The target was a bacterial DUF6795 domain-containing protein: MFSWLKKYDVHLSPAIHGMVTQDGKPVAGAEVWRELTYDTDFIDKALTGADGSFAFPPKQIRSRKPGGLAEMRTRQVVSVRYNDKQYLLWYLTTSSIQPQQAIVQKLSALHCDLNNEELEQVFPNIEKPDFPHSTFSICRWNDEPLTQRSE

The starting binder was a nanobody, numbered sequentially along its chain: QVQLQESGGGLVQAGGSLRLSCTASGRTFVLNSAGWFRQAPGKEREFVATVSWSSGSTDYADSVKGRFTISRDNAKNTVYLQMNSLKPEDTAVYYCAAGYFLIPRNPEDYKYWGQGTQVTVSS

Predicted starting complex, target first:
């Protein structure tokens, strides 16, 4: 006899695509880290190619935690290591266990120059318009953020 | 937009114990890790210990393993460094540091810093 156990599919990250430059020139061979935290830590790494590009596949786990009483959040961090320094390409937390359209869109096209200032960038939340998303990042997108600020 | 305040430093005899505290205030929701560095006169700042807010993962410098324990209290936005079996070479200013990344050892990976608290271990 099999017991039915309640598990949820928890979306930790969509596919990620980006490009790293310095003064507009591609940064090749730099190590990019993705750190994903929900109930435990998941770390994977990629190297930038000759054109500065990098990618990560989507990441999903199965967990019983969404059915519990404790509030859970997913932490997404993407950084690049270059000349013994880490640069923040993406930092976002969310309580959603589902893909969110604006996050999927932004993570599909990270454009990150190492000379850019790290900014908190607020952008629309398609699923919950009253609760905009926020990311900290040196990356820039074609869409203008709702607000931005330096630290 | 994040402030760190250390406390708990002081003078203690070799073999003794101290507990340092570091309380974060402001926009603390942006932090992932917090930890401790120390600097003795004439020396470079060195890594001591760090802990992740989200996962509880820890890392320690070899010189303090087994003697120091880092812990966190997320409800109070506070990290603690329990320092046991103190030696004169532990004498330093201890700095709390916090940032976005999972338990880094490099001081340049920490964005926010406290003012430091003096620990003096007499022989």
């Amino acid at each position: 006899m099999f017991s039915w156990l309640k598990k949820y599919d928890v979306h930790l990250s969509p596919a990620i695509h980006g490009m790293v430059t310095q003064d507009g020139k591609p940064v090749a061979g730099a190590e990019v880290w993705r750190e994903l935290t929900y109930d435990t830590d998941f770390i994977d790494k990629a190297l930038t190619g000759a054109d500065g590009s990098f990618a990560f596949p989507p990441k999903q786990i199965r967990s019983r935690k969404p059915g519990g009483l404790a509030e859970m959040r997913t932490r997404q961090v993407v950084s690049v290591r270059y000349n013994d320094k880490q640069y923040l390409l993406w930092y976002l937390t969310t309580s959603s266990i589902q893909p969110q359209q604006a996050i999927v869109q932004k993570l599909s096209a990270l454009h990150c120059d190492l000379n850019n200032e790290e900014l908190e960038q607020v952008f629309p939340n398609i699923e919950k318009p009253d609760f905009p998303h926020s990311t900290f990042s040196i990356c820039r997108w074609n869409d203008e953020p709702l607000t931005q600020r330096s630290e | 937009q994040v402030q760190l305040q250390e406390s708990g430093g002081g003078l203690v005899q070799a073999g003794g114990s101290l507990r340092l505290s570091c309380t974060a205030s402001g926009r603390t929701f942006v932090l992932n890790s917090a930890g401790w560095f120390r600097q003795a006169p004439g020396k470079e700042r060195e890594f001591v210990a760090t802990v992740s807010w989200s996962s509880g993962s820890t890392d320690y410098a070899d010189s303090v393993k087994g003697r120091f324990t880092i812990s966190r209290d997320n409800a109070k936005n506070t990290v603690y460094l329990q320092m046991n079996s103190l030696k004169p070479e532990d004498t330093a200013v201890y700095y709390c540091a916090a940032g976005y990344f999972l338990i880094p050892r490099n001081p340049e990976d920490y964005k926010y810093w406290g003012q430091g608290t003096q620990v003096t271990v007499s022989s």

All structures and binding effects described here were computed rather than measured.

With Phe101Thr/Glu108Tyr/Asp109Asn, the modelled complex seemed far more loosely bound than the starting one. In the binder's CDR3, Phe101 had rested against target Val77, Ser79, Gln86 and Leu88, Asp109 had hydrogen-bonded to Gln86, and Glu108 had been peripheral. The variant could not be placed reliably, perhaps because threonine covered too little of that partly hydrophobic patch.

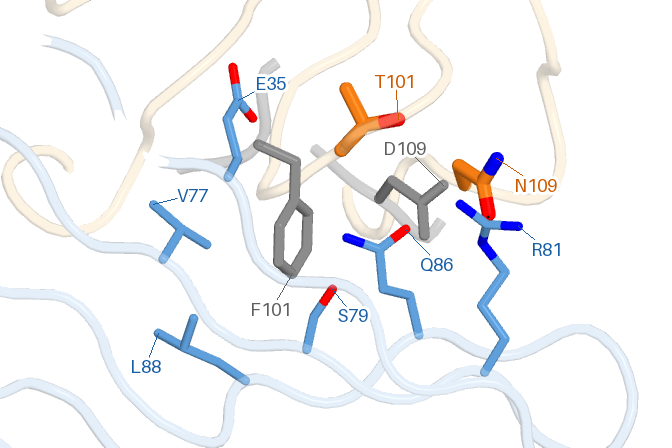
Phe101Thr and Asp109Asn near target Val77, Ser79, Gln86 and Leu88, with old side chains gray, new ones orange and target residues blue. Throughout, dashed lines are the polar contacts of just the one model drawn; a bond that most other predictions lack is treated as absent in the text.

Were the binder to take on Ser54Gly/Ser55Ala, the predicted result would be improved binding. In CDR2, position 55 exchanged a hydrogen bond to target Asp41 for packing against Thr40, while position 54 remained marginal. The contacts did not clearly explain the gain. This variant became the working design.

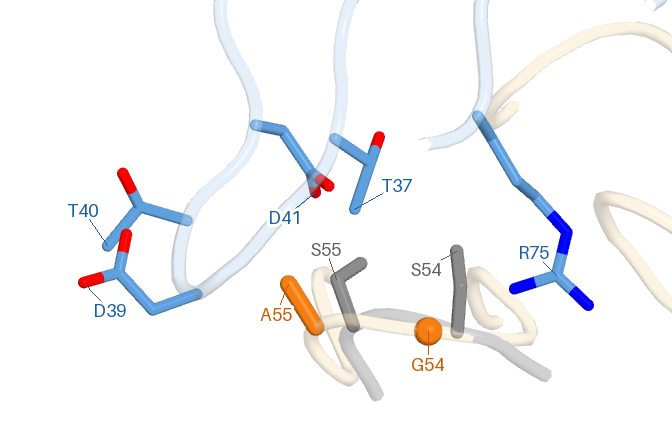
Ser54Gly and Ser55Ala near target Thr37, Thr40 and Asp41.

Leu31Glu/Ser52Met was tried next, and predicted binding dropped sharply. The backbone of CDR1 Leu31 had hydrogen-bonded to target Arg75, and CDR2 Ser52 to Asp41. Methionine could not replace that hydroxyl, although without a dependable pose the cause stayed uncertain.

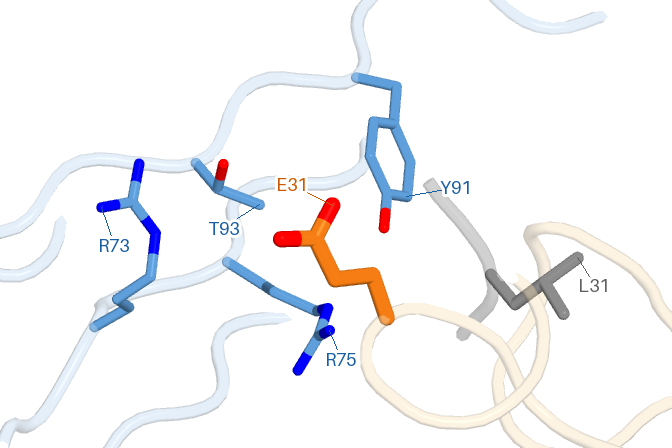
Leu31Glu, laid onto the earlier pose, near target Arg73, Arg75 and Tyr91.

With Tyr100Thr/Phe101His/Tyr112Arg, the complex seemed much looser in the prediction. Binder Tyr100 had lain against target Leu88, Tyr91, Glu118 and Phe136, whereas Tyr112 had only grazed Glu151. No convincing arrangement emerged, plausibly because both Tyr100 and Phe101 gave way to smaller, less hydrophobic residues.

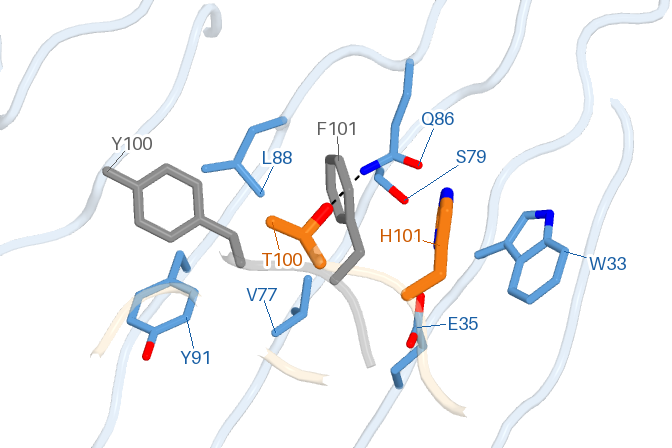
Tyr100Thr and Phe101His near target Val77, Leu88 and Tyr91.

Adopting Asn32Ile/Leu102Gln/Asp109Asn was expected to bring a large loss of binding. Binder Leu102 had contacted target Glu35, Asp41 and Ile43, and Asn32 had lightly met Arg75, Val77 and Tyr91. Polar glutamine may have suited Ile43 poorly, but the variant's position was too uncertain to tell.

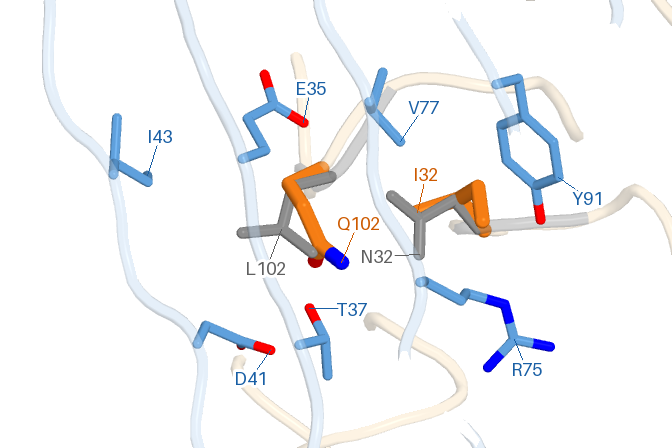
Leu102Gln and Asn32Ile, laid onto the earlier pose, near target Glu35, Ile43 and Arg75.

Ser52Asp/Pro104Asn was tested, and modelled binding fell. Binder Ser52 had hydrogen-bonded to target Asp41, whereas aspartate set a negative charge beside it, a likely source of repulsion. Position 104 stayed at the fringe, near target Gln86.

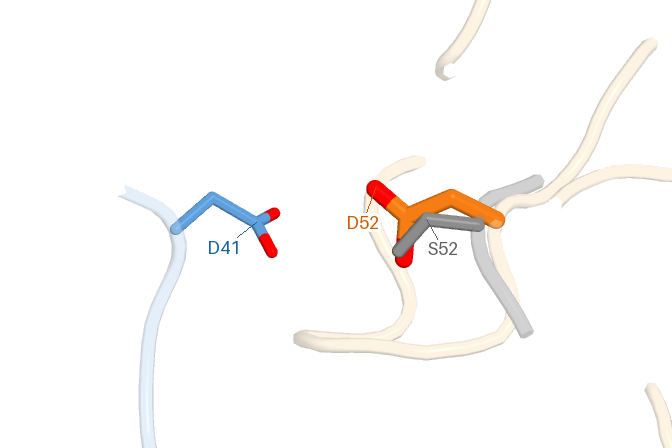
Ser52Asp beside target Asp41.

With Val30Ile/Trp53Tyr/Ser57Asp, the computed complex seemed more loosely bound. Binder position 30 kept its contacts with target Tyr91 and Phe136, and position 53 remained marginal. Asp57, however, replaced a hydrogen bond to target Asp41 with another probable repulsion. Elsewhere, hydrogen bonds were both gained and lost.

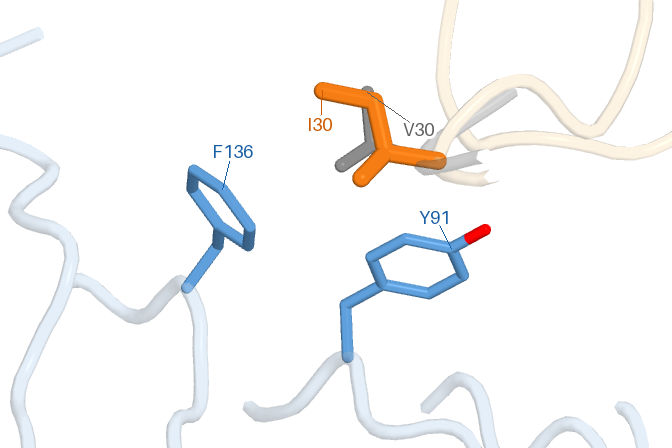
Val30Ile beside target Tyr91 and Phe136.

Taking on Asn32Leu/Ser57Lys would, by prediction, weaken binding greatly. Lysine might have been expected to complement target Asp41, the former partner of binder Ser57, yet no trustworthy pose resulted. As in the Asn32Ile trial, a hydrophobic residue near target Arg75 may have contributed.

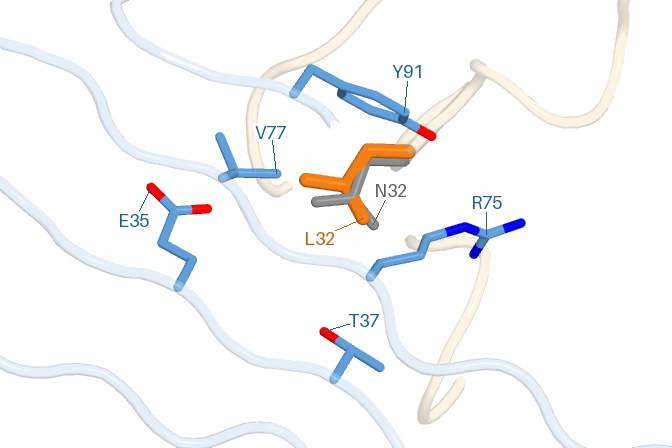
Asn32Leu near target Arg75, Val77 and Tyr91.

Ser57Pro/Leu102Arg/Asp109Glu was tried, and predicted binding declined. Binder Arg102 formed a salt bridge with target Asp41 but lacked leucine's backbone hydrogen bond to Glu35. Pro57 lost hold of the target, while Glu109 preserved the bond to Gln86. The new charge pair apparently did not offset the losses.

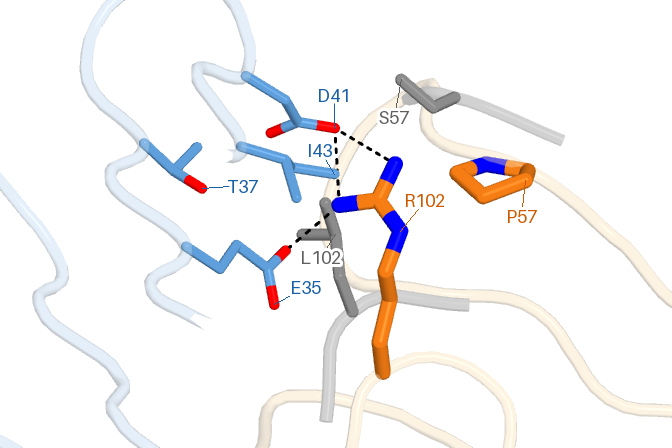
Leu102Arg and Ser57Pro near target Glu35, Asp41 and Ile43.

With Val30Ile/Ala55Ser/Ile103Tyr, the modelled complex seemed far more tightly bound. CDR3 position 103 had made no lasting contact, but as tyrosine it lay against target Asp41 and Ile43 and hydrogen-bonded to Asp41. The restored Ser55 also bonded to Asp41, as binder Ser57 let go, and Ile30 kept valine's contacts. Neutral hydroxyls plausibly suited this carboxylate, though no single mutation could be credited. This variant became the working design.

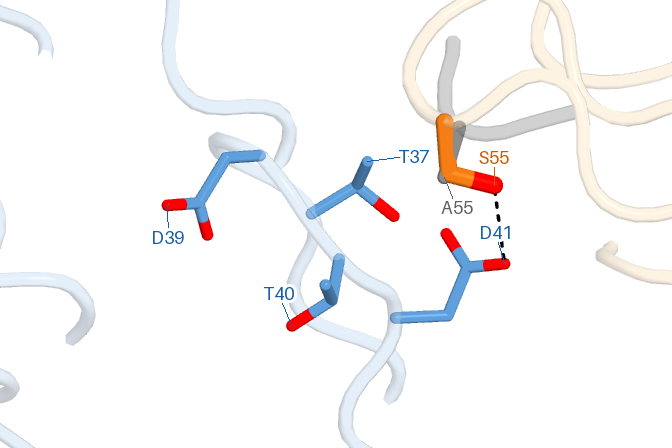
Ala55Ser near target Thr40 and Asp41.

Were the binder to acquire Arg27Val/Phe101Asp, a severe loss of binding would be expected. The mutations removed CDR1 Arg27, which had formed a salt bridge with target Glu120, and substituted a charge for the ring that had covered target Val77 and Leu88. Either could explain why no reliable pose was found.

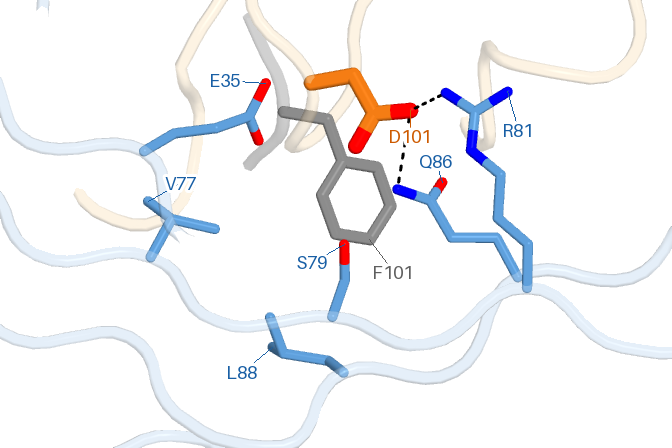
Phe101Asp near target Val77, Ser79, Gln86 and Leu88.

Ser52Arg/Ser55Tyr was tested, and computed binding dropped steeply. Binder Arg52 formed salt bridges with target Glu35 and Asp41 but approached the positive Arg75. Tyr55 traded Thr40 and Asp41 for target Thr37, Tyr38 and Asp39, and binder Tyr103 lost its bond to Asp41. The larger side chains may have disrupted an arrangement suited to serines.

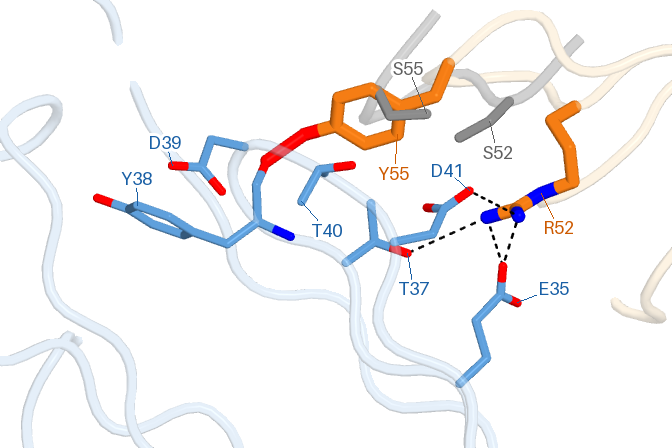
Ser52Arg and Ser55Tyr near target Glu35, Thr37, Tyr38, Asp39 and Asp41.

With Leu31Tyr/Gly54Gln/Tyr103Asn, the predicted complex seemed looser. Binder Gln54 gained hydrogen bonds to target Arg75 and the backbones of Tyr38 and Arg73. However, Asn103 no longer engaged Asp41 or Ile43, and position 31 lost a backbone bond to target Tyr91. These losses may have outweighed the additions.

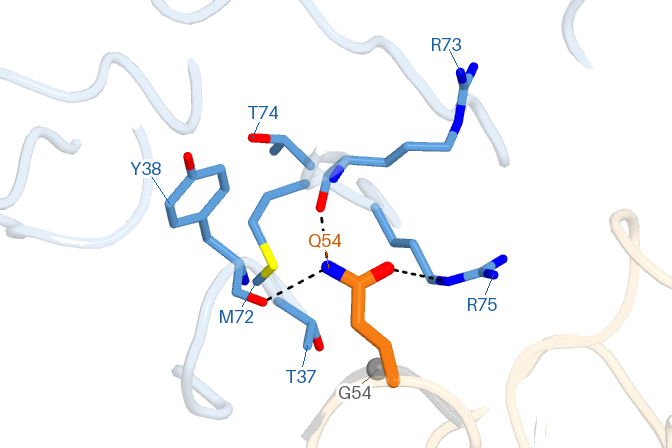
Gly54Gln near target Thr37, Tyr38, Arg73 and Arg75.

Introducing Asn32Ile/Ser55Arg/Tyr100Glu would, in the model, cost a great deal of binding. Binder Asn32 had rested against target Arg75 and Tyr91, and Ser55 had bonded to Asp41. The variant's placement was unresolved, but glutamate seemed ill suited to replace Tyr100 among the target's hydrophobic Leu88 and Phe136 and acidic Glu118.

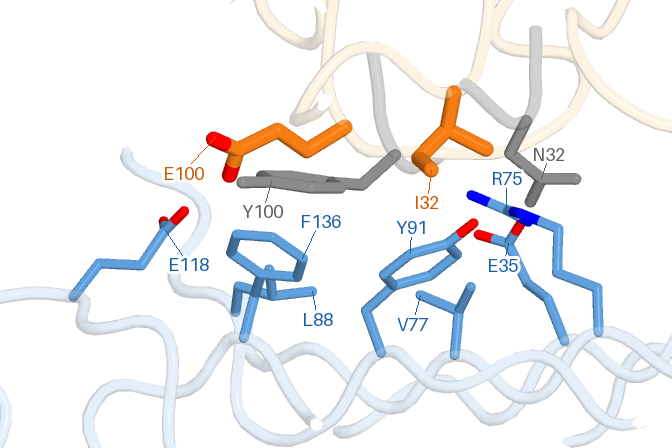
Tyr100Glu and Asn32Ile near target Arg75, Leu88, Tyr91, Glu118 and Phe136.

Ile30Val/Tyr103His/Asp109Thr was tried, and predicted binding held roughly steady. Binder Val30 matched isoleucine's contacts, His103 only brushed target Asp41, and Thr109 touched Gln86 without a hydrogen bond. Binder Ser57 took over from Ser52 in bonding to Asp41. Neither Ile30 nor the hydrogen bonds of Tyr103 and Asp109 therefore appeared indispensable. The working design was retained.

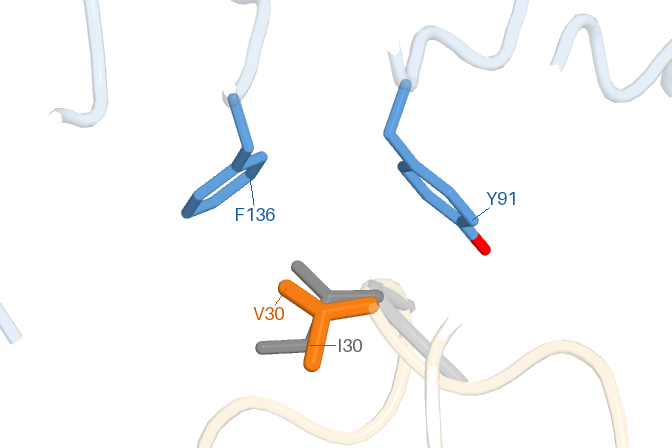
Ile30Val beside target Tyr91 and Phe136.

With Tyr100Ser/Tyr112Leu, the modelled complex seemed less tightly bound. Binder Ser100 still met target Leu88 and Tyr91 but no longer reached Phe136, and Leu112 gave up a faint contact with Glu151. Reduced coverage of the hydrophobic patch was a plausible cause.

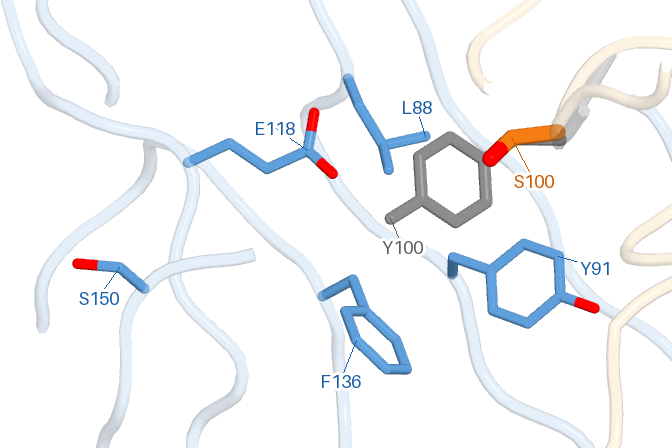
Tyr100Ser near target Leu88, Tyr91 and Phe136.

Were the binder to take on Phe29Arg/Tyr100Trp, the predicted result would be a loss of binding. Trp100 kept tyrosine's contacts, extended to target Glu151 and hydrogen-bonded to Glu118. In CDR1, however, Phe29 had skimmed target Tyr91 and Thr93, whereas arginine approached the like-charged Arg73. Repulsion may have dominated, leaving the effect of tryptophan itself unknown.

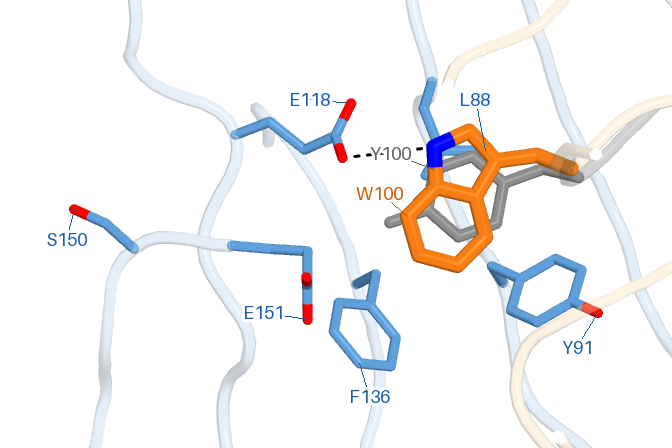
Tyr100Trp near target Leu88, Tyr91, Glu118, Phe136 and Glu151.

The best design overall carried Val30Ile/Ser54Gly/Ile103Tyr relative to the start, and was predicted to bind far better, with a confidently modelled interface: QVQLQESGGGLVQAGGSLRLSCTASGRTFILNSAGWFRQAPGKEREFVATVSWGSGSTDYADSVKGRFTISRDNAKNTVYLQMNSLKPEDTAVYYCAAGYFLYPRNPEDYKYWGQGTQVTVSS

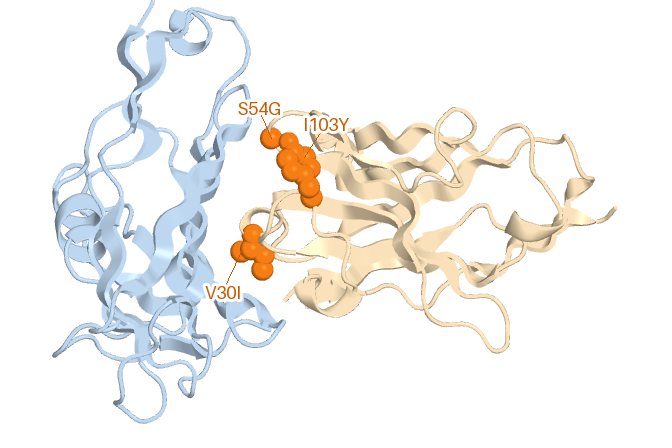
The final complex, with the target pale blue, the binder pale orange and side chains that differ from the start as orange spheres.

Taken together, the predictions favored a binder with aromatic residues at its center: Tyr100 against target Leu88, Tyr91 and Phe136, and Phe101 across Val77, Ser79, Gln86 and Leu88. Beside these, they favored leucine at binder position 102, with its backbone bonded to target Glu35, and tyrosine at 103 against Asp41 and Ile43, although histidine was tolerated in one combination. Target Asp41 appeared best served by small, neutral hydrogen-bond donors, namely the binder's serines at 52, 55 and 57. In CDR1, the favored designs had valine or isoleucine at 30 against target Phe136, backbone bonds to Arg75 and Tyr91, and asparagine at 32. Binder Arg27 and Lys111 paired with target Glu120 and Glu118, though neither was tested in isolation.

Because mutations always came in groups, the cautions were likewise inferences. The predictions disfavored small or charged replacements for binder Tyr100 and Phe101, hydrophobic residues at 32, acids beside target Asp41 and arginines close to target Arg73 or Arg75. Long basic side chains near Asp41 also accompanied weaker predicted binding, even when they formed salt bridges.